The target was a DUF4440 domain-containing protein from Bacteria.

Target sequence: MIEEERIREAERARLRALVSADIVTAQRHHAPDFQLITPIGVVLSREQYLGAIAARQLRYLSWEPEEIAVRAYGSAAVIRYRSQLEVIFGGHHVPLSGYWHTDSYEYQDDRWVAVWSQATAVNREFG

Starting binder sequence, the first reference: NYSEAELDLVFGELLLVLLIATYDLENVDDEDGAREALRSAERALELVREIARQYDFSEEFQRALREAIRRLERAMEEVRRRYGQ

Predicted starting complex, target first:
């Protein structure tokens, strides 16, 4: 499906922008009311999230998605995938780990943008 | 009992919460922004303290959290002083 592949490409581009700390590009991939829900249930707004990356308080060293499942319904979609990602929080290194991701997407201003992103840590990825 | 990986992740997230709140306070530029940042910082402190009680962090992690909390509290005091909050 052409539209599903566009959504997969939007997610991959979003992740690349986050890893490269390209804030201008990253902002284009997130709705103004975007929220990130972290593995421990913290909620971050788009401004908090991208601001933390811009200030180098949150640094993705890598974020590699596996196959991205897509369910699209008109101008809305939900994606789900597993990833391996490695992150530094304020100088504290969290080793490369596995996560499940579920993101909601909406079609806004001629592009697909992330609206909600939620991650769940997968223990087995370390062992 | 928590794996070392889970402790690293939780610790990292708590640090991030404190750092975001501190950054927001350090960059307020009006009274409305100050009020919002102070309220968010108070919620961040409560969240961090509640979650930290649930984990048996190393002394190194505990010290780092205390230092980040002190930095946040200093930023809160400065904003309160500057904006009469």

Both the structures and the outcomes reported here were computed, with each predicted complex judged at its binding interface, and nothing was measured.

The first variant combined three edits to the binder's first helix, D8Y, F11Y and E13K. Versus the reference, predicted binding showed a large advantage to the reference, which was kept. In the reference, binder D8 hydrogen-bonded to target H92 through both backbone and side chain and also contacted P95, F11 lay against H92, and E13 hydrogen-bonded to T38 while touching I40 and F89. In the variant, none of the three new residues could be placed with confidence. Replacing two acids at once, one of them with a base, may have upset this polar patch, but the edits were not separated.

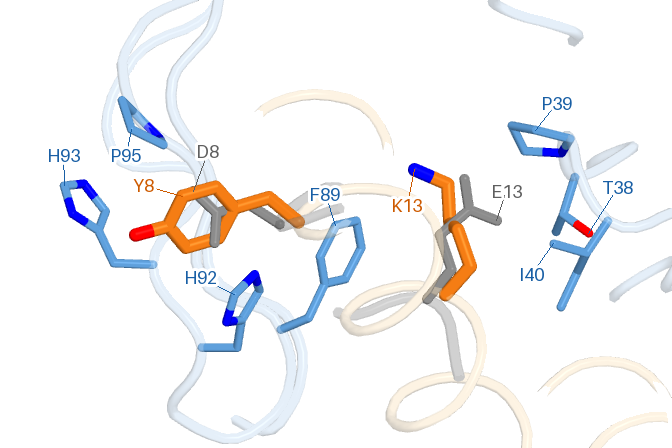
Close-up of D8Y and E13K, with the old side chains in gray, the new ones in orange and target residues including T38, F89, H92 and P95 in blue. Each close-up shows one of several predicted models, with close polar atoms joined by dashes; the discussion ignores those that don't recur across predictions.

The next variant carried D24E, near the end of helix 1. The binder was predicted to be tighter than the reference, and E24 was carried forward. D24 had made only marginal contact with target Q48, whereas E24 formed a hydrogen bond to it. Glutamate keeps the acid and adds one carbon of length, which probably let it reach the glutamine.

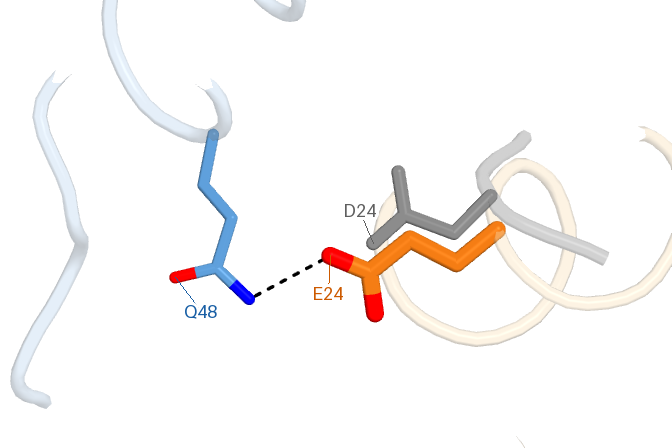
Close-up of D24E beside target Q48.

L47F, on helix 2, was then tested in that background. The complex bearing L47F was predicted to be tighter than with the reference, so F47 joined the design. L47 had grazed target V42; F47 lay firmly against both I40 and V42. The larger aromatic side chain probably covered more of this greasy strand surface.

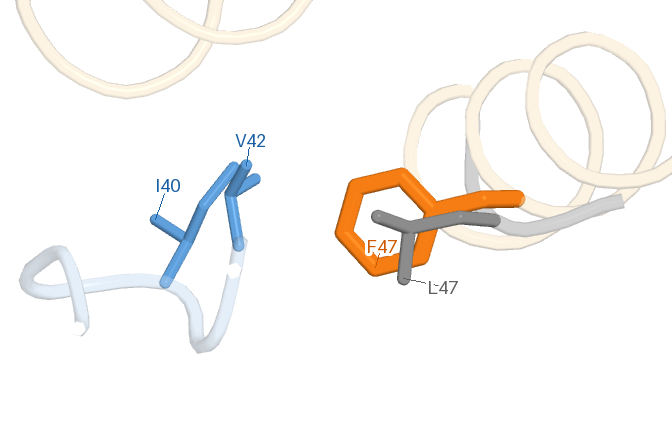
Close-up of L47F beside target I40 and V42.

L25A shortened a side chain on helix 1. Per the model, the edit probably left affinity for the target about the same, and the reference stood. Neither L25 nor A25 had a lasting contact with the target, which is consistent with a position outside the interface.

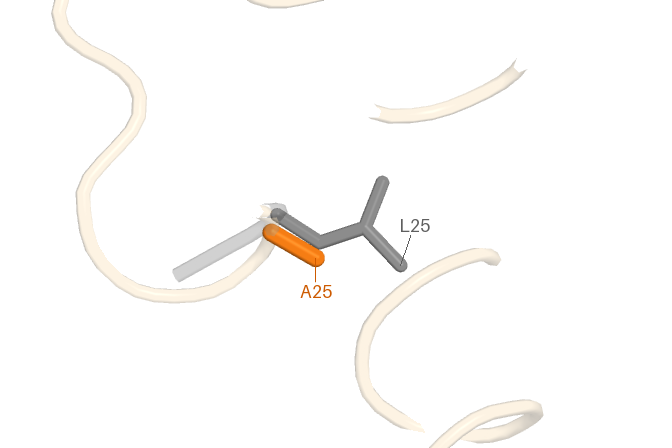
Close-up of L25A, with no target residue close enough to be drawn.

L16K placed a lysine in the middle of helix 1. Predicted binding suffered severely, and L16 was retained. The leucine had sat against target Q57, L58 and F89; the lysine had no reliable predicted position. A charged side chain is poorly suited to a site lined by leucine and phenylalanine, which likely explains the loss.

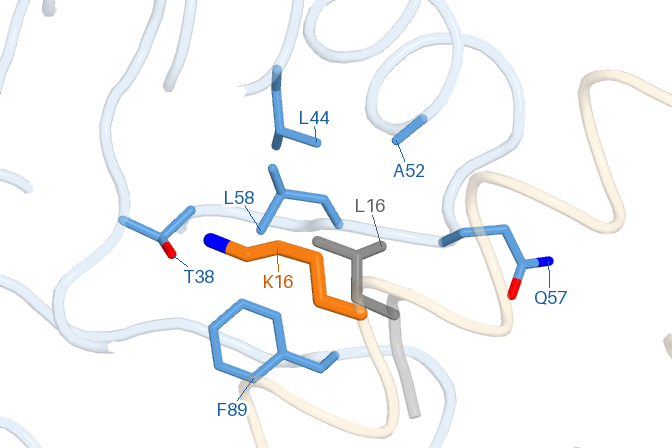
Close-up of L16K, with target residues including Q57, L58 and F89.

Another triple variant, E6L + D8E + V10L, again altered helix 1. The call was much worse predicted binding, and the reference was unchanged. E6 and its leucine replacement both lacked a stable contact. E8 kept both hydrogen bonds to target H92 and the contact with P95, but no longer touched V94. L10 gained a contact with I40 that V10 had only approached. These contacts do not account for so large a drop, and no single edit can be blamed.

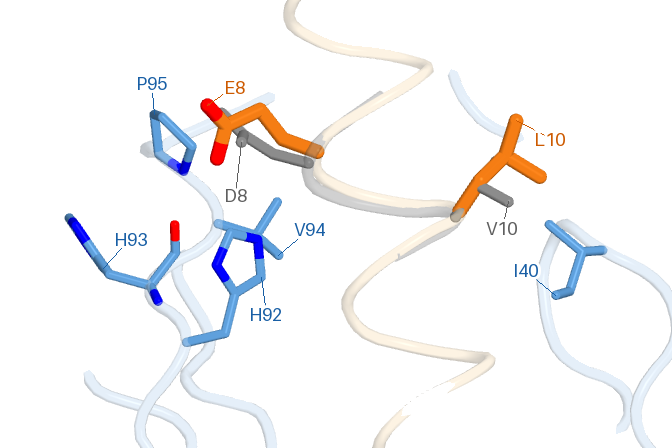
Close-up of D8E and V10L, with target residues including I40, H92, V94 and P95.

Q54G changed a helix 2 residue. Versus the reference, predicted binding was roughly a tie, and Q54 stayed. Neither residue had a settled contact with the target, so the interface offered little for the edit to disturb.

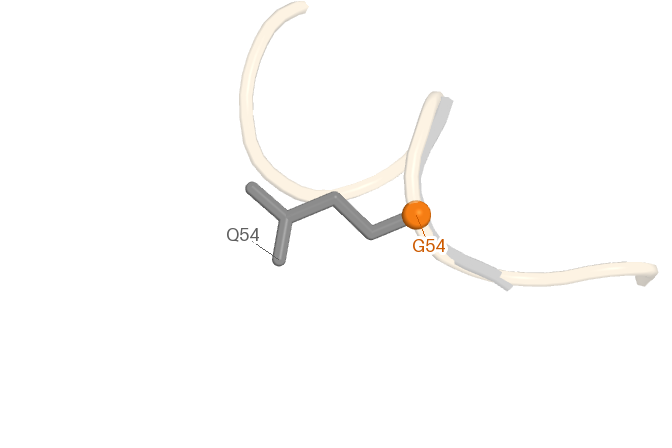
Close-up of Q54G, with no target residue close enough to be drawn.

R53A removed a positive charge from the neighboring position. The binder was predicted to be about on par with the reference, which was kept. Like Q54, R53 made no lasting contact before the edit, and A53 made none after it. The charge was apparently not being used at the interface.

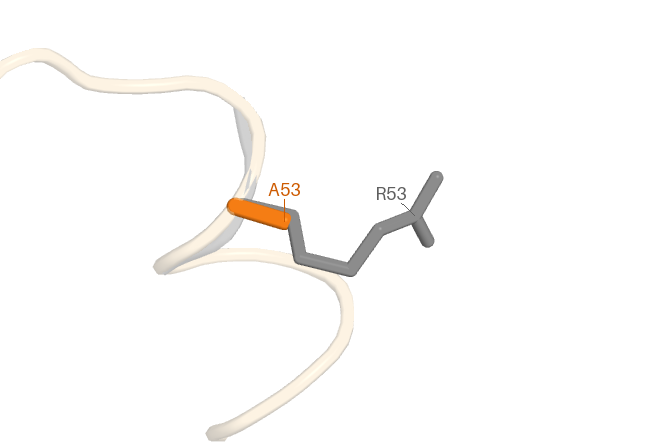
Close-up of R53A, with no target residue close enough to be drawn.

N27A + E46R + R70E spread three edits over the three helices, two of them reversing a charge. The complex was predicted to be about as tight as with the reference, and the edits were not adopted. No steady contact with the target existed at any of the three positions, before or after. The charge reversals therefore probably fell outside the region that matters for binding, although only their combined effect was seen.

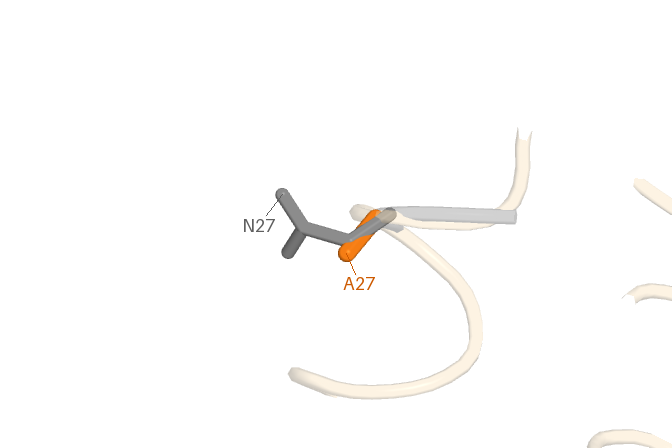
Close-up of N27A, with no target residue close enough to be drawn.

F11M tested one of the first helix's aromatic residues by itself. Per the model, this edit probably lowered affinity for the target, and F11 remained. Both side chains lay against target H92, so the list of contacts did not change. What differed was the aromatic ring, which probably suits the histidine ring better than methionine's flexible chain does.

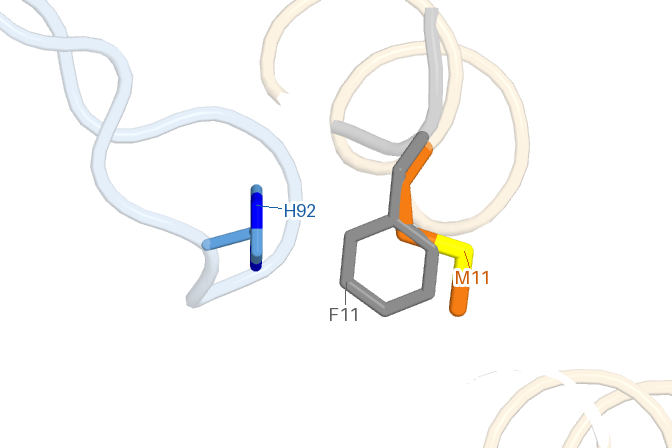
Close-up of F11M beside target H92.

G12M introduced a long side chain where helix 1 had none. On this edit, predicted binding suffered heavily, and the glycine was restored. G12 had come only lightly into contact with target F89 and H92, while M12 could not be placed with confidence. The likely reason is size: the helix appears to run too close to the target here to leave room for methionine.

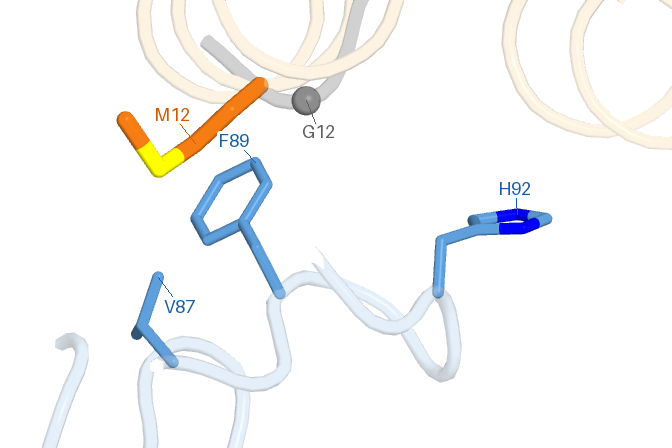
Close-up of G12M, with target V87, F89 and H92.

L9V trimmed another helix 1 residue. The call was worse predicted binding, and L9 was kept. L9 had touched target P39 and F89; V9 held on to P39 alone. Binder E13, itself unedited, also lost its contact with F89. The smaller valine probably filled the space near F89 less well.

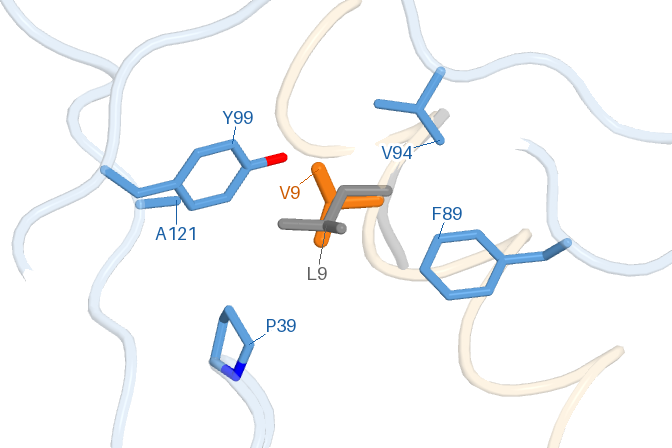
Close-up of L9V, with target residues including P39, F89 and V94.

G12I returned to the glycine with a branched side chain. Versus the reference, predicted binding showed a large advantage to the reference, so G12 stayed. The light contacts of the glycine with target F89 and H92 were again replaced by a side chain without a dependable position. Isoleucine and methionine differ in shape but are both far bulkier than glycine, which supports lack of space as the cause.

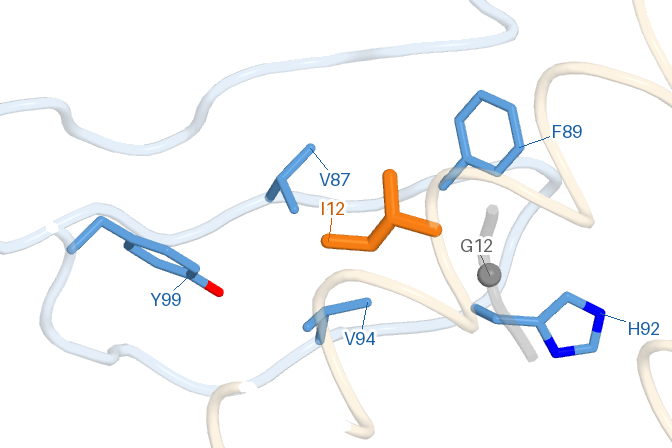
Close-up of G12I, with target residues including F89, H92 and V94.

A5M enlarged a residue near the start of helix 1. The binder was predicted to be about on par with the reference, which did not change. Both A5 and M5 made only slight contact with target S97. The added length of methionine evidently found no firmer hold there.

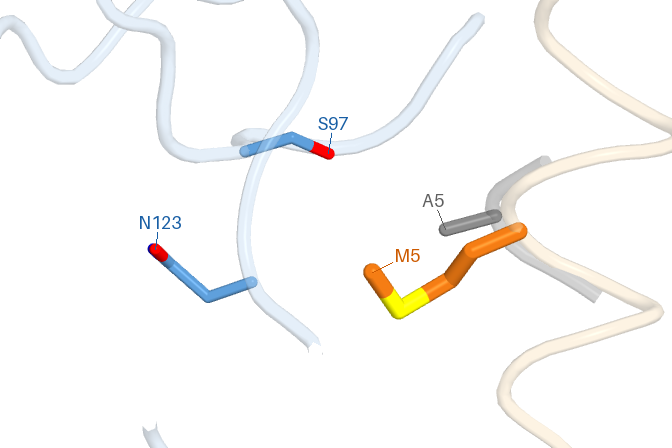
Close-up of A5M, with target S97 and N123.

F11W + L15I + F47Y altered two helix 1 residues and the phenylalanine gained earlier on helix 2. The complex was predicted to be much looser than with the reference, and all three edits were dropped. W11 still lay against target H92. L15 had lightly touched F89, G90 and H92, and I15 had no stable contact. Y47 kept V42 and formed a hydrogen bond to the backbone of I40, but lost the side-chain packing that F47 had made with I40. The cause cannot be assigned to one edit; a new hydrogen bond, at least, did not rescue the combination.

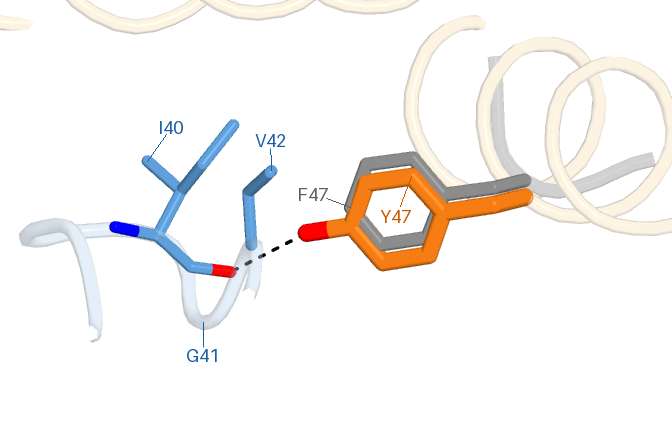
Close-up of F47Y, with target I40, G41 and V42.

The last variant was Y2T + Y23S + D32A, in the leading loop, helix 1 and helix 2. Per the model, the combination probably raised affinity for the target, and it became the reference. Positions 2 and 32 had no steady contact before or after. Y23 had only skimmed target Q57, while S23 hydrogen-bonded to it. This small polar residue may suit the glutamine better than the bulky tyrosine did, but the three edits were not tested apart.

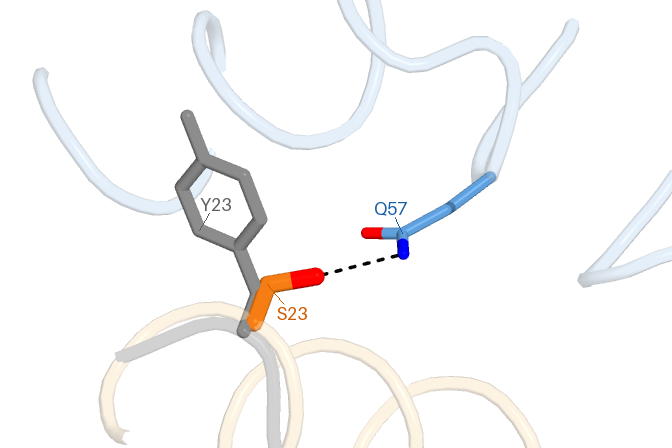
Close-up of Y23S beside target Q57.

That variant was the overall best, carrying D24E, L47F, Y2T, Y23S and D32A, and it was predicted to bind far better than the starting design.

Final binder sequence: NTSEAELDLVFGELLLVLLIATSELENVDDEAGAREALRSAERALEFVREIARQYDFSEEFQRALREAIRRLERAMEEVRRRYGQ

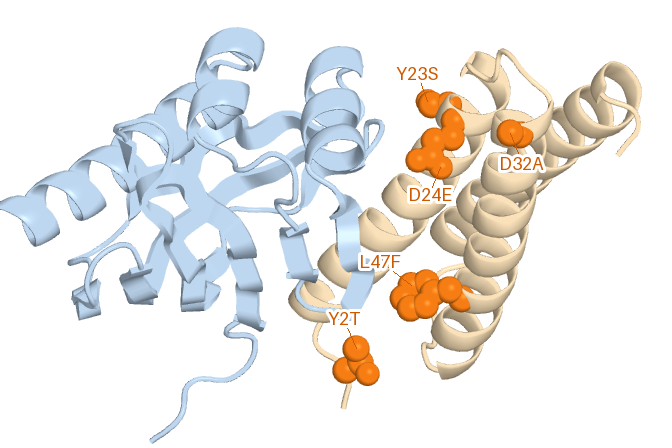
The whole final complex, with the target in pale blue, the binder in pale orange and the side chains that differ from the start as orange spheres.

Overall, the predictions favored a binder that presents one face of helix 1 to this target, supported by F47 from helix 2 and F61 from helix 3. Along the middle of that face the target wanted greasy side chains of the right size: L16 against L58 and F89, and L9 against P39, where even a trim to valine was costly. V17 and I20 also contacted the target's greasy strand residues, though neither was varied. At position 11, phenylalanine was preferred to methionine beside H92; tyrosine and tryptophan appeared only in losing combinations, so their own effects remain open. Position 47 favored phenylalanine over leucine, with tyrosine likewise unresolved.

Polar side chains were favored where the target offered polar partners. Glutamate at 24 suited Q48, and serine at 23 probably suited Q57. D8 and E13 hydrogen-bonded to H92 and T38 in the final model, and every variant that changed either one fared much worse, though always alongside other edits.

The clearest things to avoid were a side chain of any bulk at G12 and a charge at L16. Edits at 25, 53 and 54, which lay away from the target, made little predicted difference, so such positions offer little direct gain in binding.